Ranking Variants of a Minibinder Against UPF0102 Protein MGMAQ_3846

The target was the UPF0102 protein MGMAQ_3846 from Alphaproteobacteria.

Target sequence: MKNRQARGLKAWTLGLRAETMAVWLLRFKGYRILARREKTPVGELDIVARRGTVLAIVEVKARGTLQDAAEALTPRQRQRLERATEAFVARRDDLAHLDIRFDLVLIAGGRATHVVDAWRPGL

Starting binder sequence: GLSPGERAEREMQRNERELGSPRGMDLYYRLMDVGVGADLAEDDDDEEGRRRYRRRFRELAEEIKDIPASPELQAFARALKAFMAR

The predicted pose of the binder on its target:
Amino acid sequence: MKNRQARGLKAWTLGLRAETMAVWLLRFKGYRILARREKTPVGELDIVARRGTVLAIVEVKARGTLQDAAEALTPRQRQRLERATEAFVARRDDLAHLDIRFDLVLIAGGRATHVVDAWRPGL
Amino acid sequence: GLSPGERAEREMQRNERELGSPRGMDLYYRLMDVGVGADLAEDDDDEEGRRRYRRRFRELAEEIKDIPASPELQAFARALKAFMAR
């Protein structure tokens, strides 16, 4: 276990560490984490979180610089996340009353930056 | 409208103002590192790792006592303490 974790952990930990940083940033801001790496028939959601009446769909991008992380979100990926969110919410009547918001968390240089309302569908 | 990079830069500047000082920002990221490390140690069922991160949290908790009131930093510390108590 220790050797397998060490070998696989280097590459995988960079991604997992970034997502976990985003989770803690959101907890710091008072969000409740509802799901991590949530699979839907049309795609995966990195983090689904709630604060008040907002259901935040949070995509995590980690790169060497903040600019590179910000540029990593493509129009195709935005559309995929929108469809995955529809599929997710369709199964969750308990979330139907919440306002859906699409956010980014950008990880660069060991720092996490939360971009609230990073894009809106169709824009 | 601002690009995602421009929005990220403004958010970073806002966070620096809200935490009130470079020392507050340093403590915020050190607490973040402890939380992330503790999560990863728990996922790996790493008892030695959990003990190490709990010790680092106790050390940081002493430093937090010296920080002027920062509701955001105190809220984060409380959330981390609850997690570490599990």
């Amino acid at each position: 276990m220790k050797n397998r974790q060490a070998r696989g952990l280097k590459a995988w930990t960079l991604g997992l560490r970034a997502e976990t940083m985003a989770v803690w940033l959101l907890r710091f801001k008072g969000y409740r984490i509802l799901a991590r790496r949530e699979k839907t028939p049309v795609g995966e959601l990195d983090i689904v979180a709630r604060r008040g009446t907002v259901l935040a769909i949070v995509e995590v991008k980690a790169r060497g610089t903040l600019q590179d992380a910000a540029e990593a979100l493509t129009p195709r990926q935005r559309q995929r996340l929108e469809r995955a969110t529809e599929a997710f919410v369709a199964r969750r009547d308990d979330l139907a009353h919440l306002d859906i918001r699409f956010d980014l968390v950008l990880i660069a240089g060991g720092r996490a930056t939360h971009v609230v309302d990073a894009w809106r569908p169709g824009l | 409208g601002l690009s995602p990079g421009e929005r990220a830069e403004r958010e970073m500047q806002r966070n620096e103002r809200e935490l009130g000082s470079p020392r507050g920002m340093d403590l915020y990221y050190r607490l973040m590192d402890v939380g992330v490390g503790a999560d990863l140690a728990e996922d790996d069922d790493d008892e030695e790792g959990r003990r190490r991160y709990r010790r680092r949290f106790r050390e940081l908790a002493e430093e937090i006592k010296d920080i002027p009131a920062s509701p955001e930093l105190q809220a984060f510390a409380r959330a981390l303490k609850a997690f570490m108590a599990r």

All structures and effects on binding were computed rather than measured, and are best read as plausible estimates.

The E9I variant, altered in helix 1, was predicted to engage the target about as strongly as the starting design, which remained the template for further mutation. Glutamate and isoleucine alike only grazed target Leu66, so the added hydrophobic surface probably had little to bury against. A salt bridge appeared between binder Glu16 and target Arg111, without net benefit.

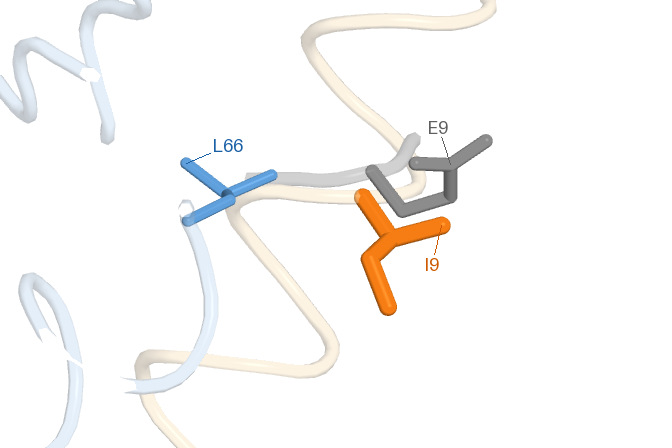
E9I beside target Leu66, with the old side chain in gray, the new in orange and target residues in blue. In every panel, a dashed line is a polar contact in that particular model; the description keeps to bonds found in a majority of the models.

The L80Q mutation in helix 4 gave a looser predicted binder than the template and was dropped. Binder Leu80 had rested against target Trp24, whereas the variant could not be placed reliably on the target. A polar amide was presumably a poor substitute for leucine beside the indole ring.

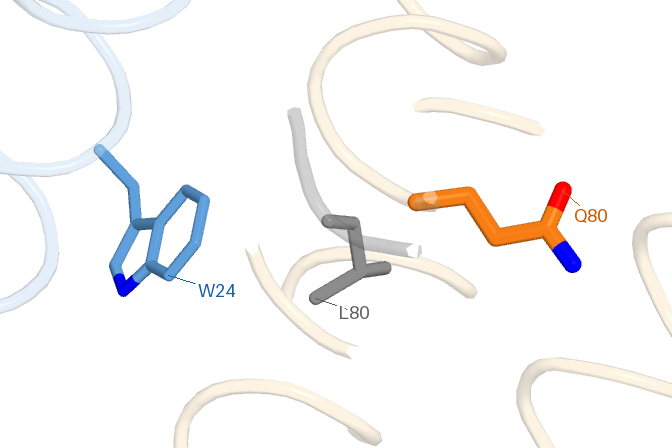
L80Q near target Trp24, with the variant laid onto the template's pose.

Introducing Y29V in helix 2 loosened predicted binding, and the tyrosine was kept. Binder Tyr29 had lain against target Arg111 and hydrogen-bonded to the backbone of target Ala112. The variant's binding mode was uncertain, but valine lacks both the reach and the hydroxyl that those interactions appeared to need.

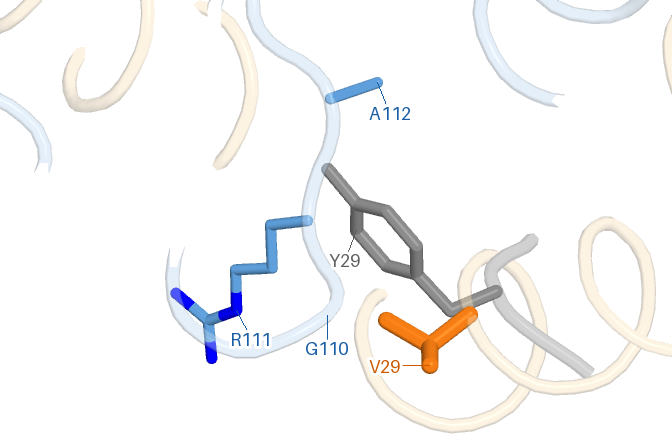
Y29V with target Gly110, Arg111 and Ala112.

As a result of E72R in helix 4, predicted affinity increased, and this variant became the template. Both side chains packed against target Phe28, so that contact did not explain why reversing the charge helped. Elsewhere, binder Ala8 met target Thr113, and binder Asp39 gained a salt bridge to target Arg36 while losing its packing against Trp24. The benefit may have come from these distant adjustments.

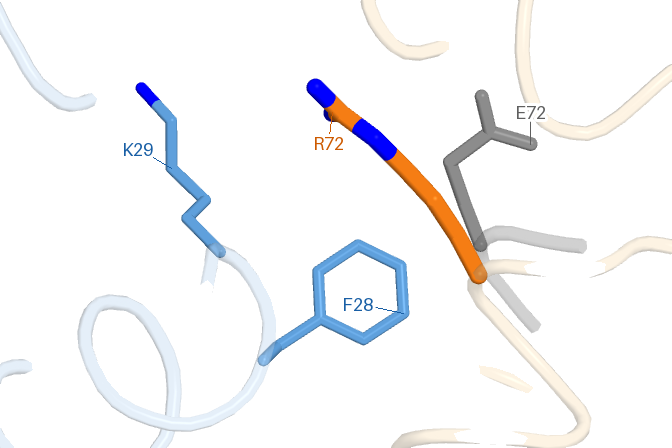
E72R with target Phe28 and Lys29.

Judged against the new template, the L73K variant had a far looser predicted hold on the target and was discarded. Binder Leu73, in helix 4, had only brushed target Phe28, and the variant gave no dependable complex. So marginal a contact hardly accounted for the loss; the leucine may also have supported the binder's own fold.

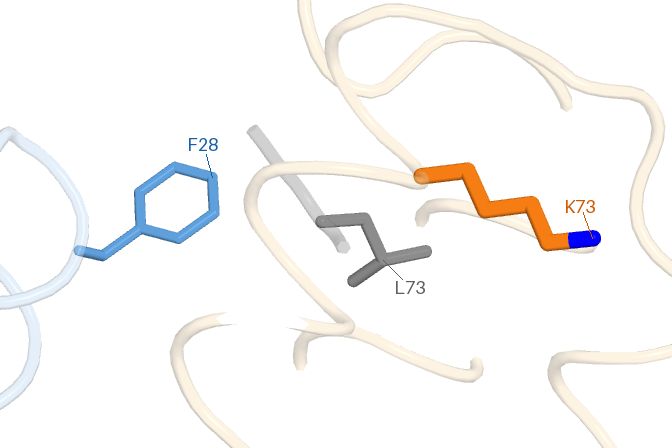
L73K near target Phe28, with the variant laid onto the template's pose.

The variant combining Y28H and D33T in helix 2 was predicted to engage the target far less strongly than the template and was set aside. Binder Tyr28 had packed against target Phe28, and binder Asp33 had formed a salt bridge with target Arg17. Histidine offered a smaller, more polar ring and threonine no charge, but the complex was too uncertain to interpret and neither mutation could be blamed alone.

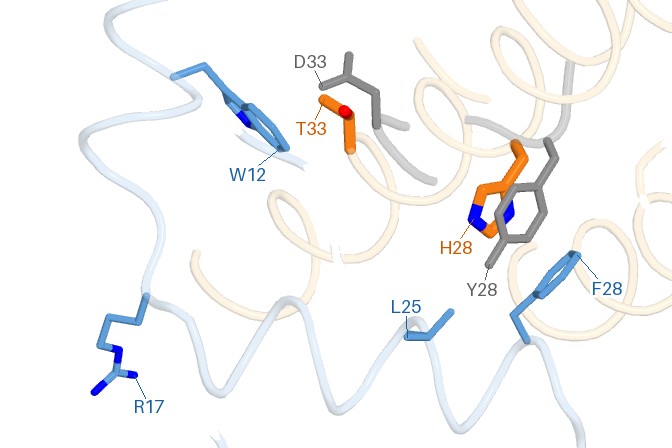
Y28H and D33T with target Trp12, Arg17, Leu25 and Phe28.

The L73R mutation produced a far looser predicted binder than the template, so leucine stayed. Its light touch on target Phe28 again gave way to an ill-defined complex. The agreement between lysine and arginine suggested that this position tolerated a long, positively charged side chain poorly.

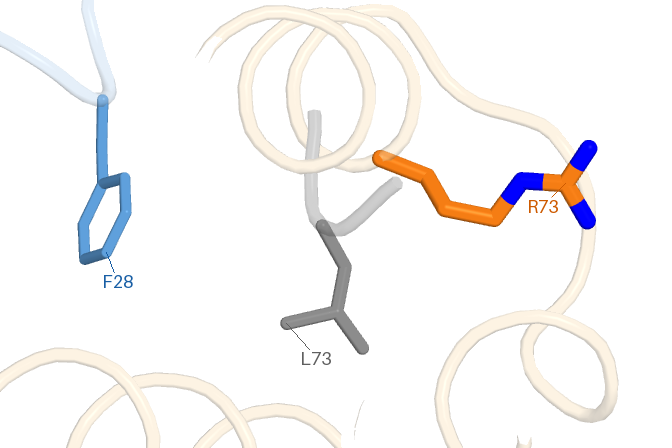
L73R beside target Phe28.

Introducing P4L in helix 1 tightened predicted binding, and the mutation was carried forward. Binder Pro4 had only skimmed target Ala70, Leu104, Leu106 and Val115, whereas leucine settled against Leu104 and Ala118. The longer side chain probably reached a hydrophobic patch that proline could not fill. Farther along the helix, binder Met12 gained packing against target Ala112 and Thr113 and a backbone hydrogen bond to the latter, although binder Glu11 lost a salt bridge to target Lys29.

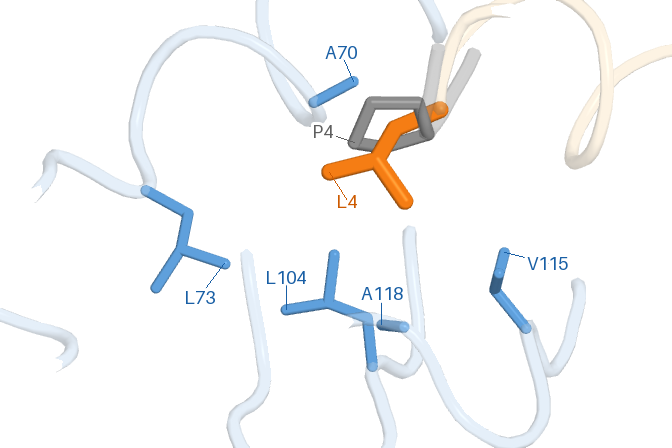
P4L with target Ala70, Leu73, Leu104, Val115 and Ala118.

With M12Q in helix 1 and G35A in helix 2, predicted affinity rose, and both entered the template. Binder Met12 had packed against target Leu66, Arg111, Ala112 and Thr113; glutamine gave up that packing but still hydrogen-bonded to Thr113. Binder Gly35 had made a backbone hydrogen bond to target Trp24, whereas alanine packed against that residue. Alanine also favors a helix more than glycine does, but the contributions of the two mutations could not be separated.

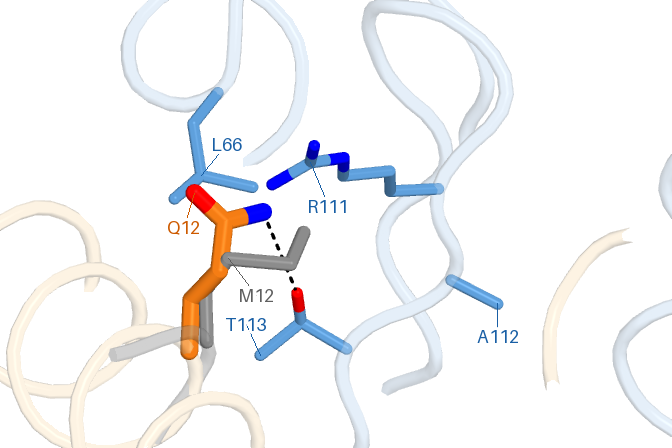
M12Q with target Leu66, Arg111, Ala112 and Thr113.

Compared with the template, the M32W variant had a looser predicted hold and was not retained. Binder Met32, in helix 2, had nestled among target Met21, Trp24 and Leu25. Tryptophan kept those partners and added Phe28 and Ala112, so wider contact was no guarantee of improvement. The rigid ring may have crowded a site that suited flexible methionine.

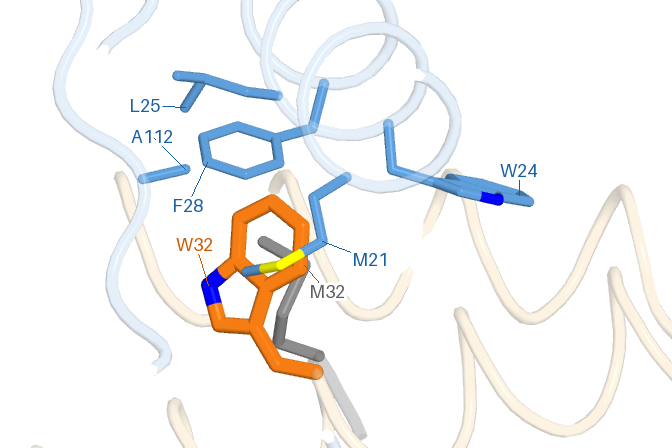
M32W with target Met21, Trp24, Leu25, Phe28 and Ala112, with the template binder laid onto the variant's pose.

The V36A variant was predicted to engage the target less strongly than the template, which kept its valine. From helix 2, binder Val36 had covered target Arg17, Thr20 and Met21, while alanine reached only the latter two. Binder Met32 also lost its packing against target Trp24. New hydrogen bonds elsewhere apparently did not make up for the thinner hydrophobic layer.

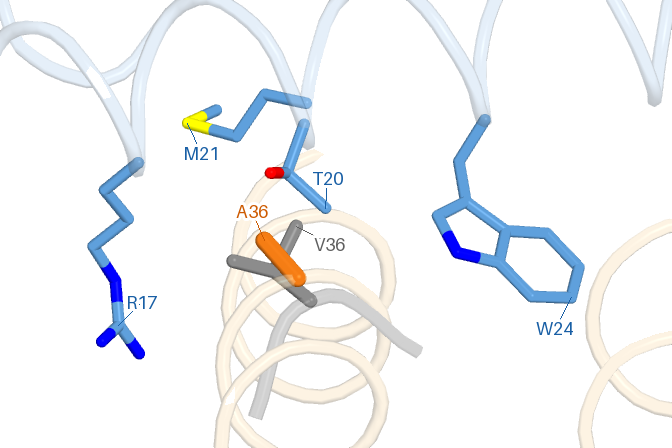
V36A with target Arg17, Thr20, Met21 and Trp24.

The A79V mutation in helix 4 gave a tighter predicted binder, which became the template. Binder Ala79 had made no consistent contact with the target, and valine just reached target Trp24. Extra hydrophobic bulk near that ring may have helped, but the contacts gave no clear explanation, since binder Leu40 lost packing against target Arg17 and binder Phe76 against target Trp24.

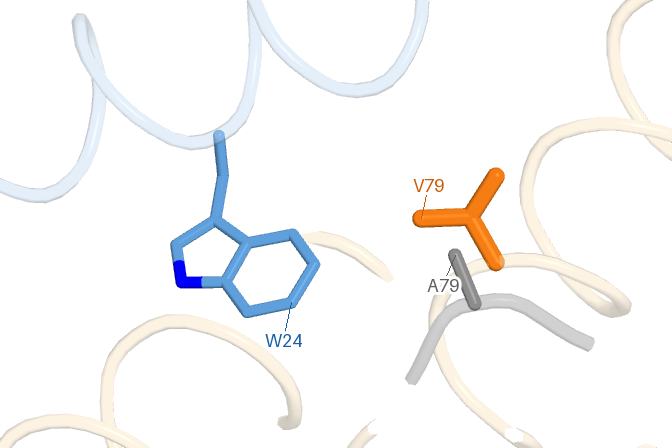
A79V beside target Trp24.

Introducing D33V in helix 2 together with F76Y in helix 4 left predicted binding about steady, and neither was adopted. Valine lost the salt bridge from binder Asp33 to target Arg17, while tyrosine packed against target Phe28 as phenylalanine had. The bridge from binder Asp39 to target Arg36 also disappeared. These ion pairs therefore seemed dispensable, unless the tyrosine offset their loss.

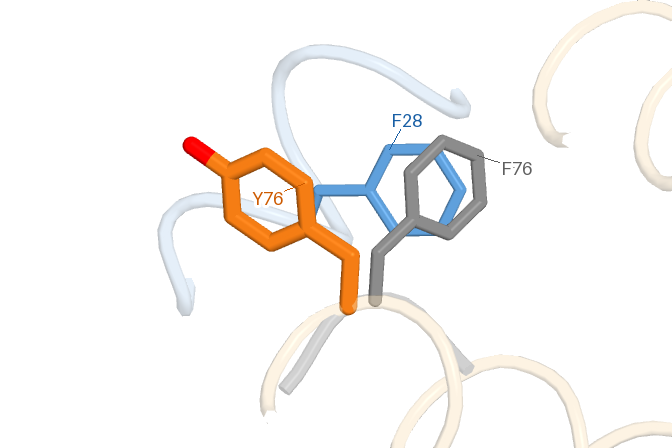
F76Y beside target Phe28.

After D43E in helix 2, predicted affinity roughly held, and the template was unchanged. Binder Asp43 had scarcely reached target Arg36, whereas the longer glutamate formed a salt bridge with target Arg37. Such a pair competes with water and restrains flexible side chains, which may be why it brought no clear gain.

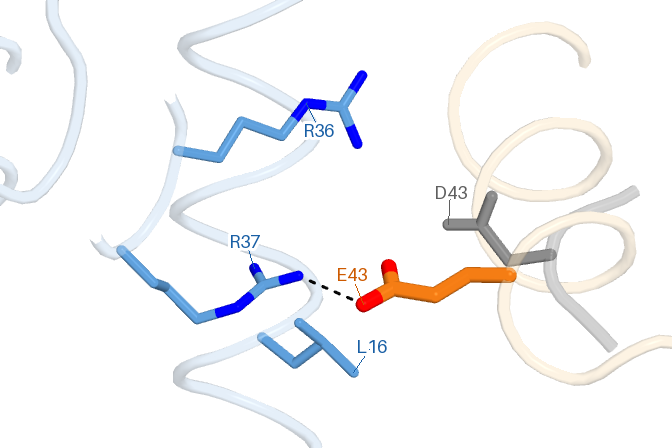
D43E with target Leu16, Arg36 and Arg37.

Judged against the template, the predicted hold of the E11Y variant was neither clearly firmer nor looser, so glutamate stayed. Binder Glu11, in helix 1, had lain against target Thr113, and tyrosine lay against target Val115 and Val116 instead. One contact with this loop was apparently exchanged for another of similar worth.

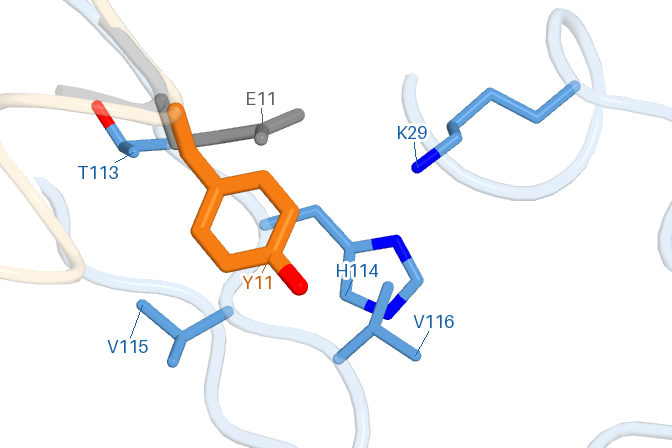
E11Y with target Lys29, Thr113, His114, Val115 and Val116.

The F76A variant was predicted to engage the target more strongly than the template and replaced it. Alanine still packed against target Phe28, and binder Tyr29 regained its hydrogen bond to the backbone of target Ala112. Tyrosine at position 76, tested alongside D33V, had preserved the bulk without evident benefit. Removing the ring may have let helix 4 sit more comfortably against the target.

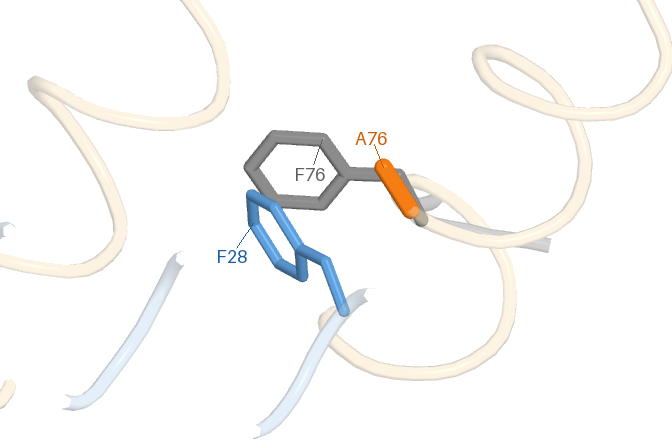
F76A beside target Phe28.

This last variant was the best overall. It carried P4L, M12Q, G35A, E72R, F76A and A79V, and was predicted to bind far better than the starting design, through a confidently modelled interface.

Final binder sequence: GLSLGERAEREQQRNERELGSPRGMDLYYRLMDVAVGADLAEDDDDEEGRRRYRRRFRELAEEIKDIPASPRLQAAARVLKAFMAR

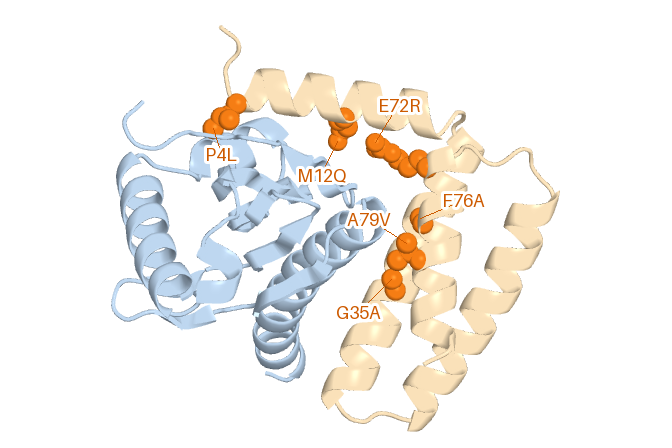
The final complex, with the target in pale blue, the binder in pale orange and the side chains that differ from the start as orange spheres.

Overall, the predictions favored a well-fitted hydrophobic surface around target Trp24 and Phe28. Binder Met32, Ala35, Leu80 and Phe83 packed against the tryptophan, and Tyr28, Met32, Ala76 and Val79 against the phenylalanine, while Val36 covered the adjoining stretch of target helix. Binder Asp39 added a hydrogen bond to target Trp24 and salt bridges to Arg27 and Arg36, although it was never varied. On the target's C-terminal strand and loop, the predictions favored leucine at binder position 4 and tyrosine at 29, with binder Tyr29 and Arg7 hydrogen-bonding to the target backbone.

Size needed matching to each binder position: valine was preferred to alanine at 36 and 79, but methionine to tryptophan at 32 and alanine to an aromatic ring at 76. Arginine was preferred to glutamate at 72, and Gln12 and Ala35 were favored as a pair. The changes to avoid also included a positive charge at 73, a polar amide at 80, a short side chain at 29, and Y28H combined with D33T.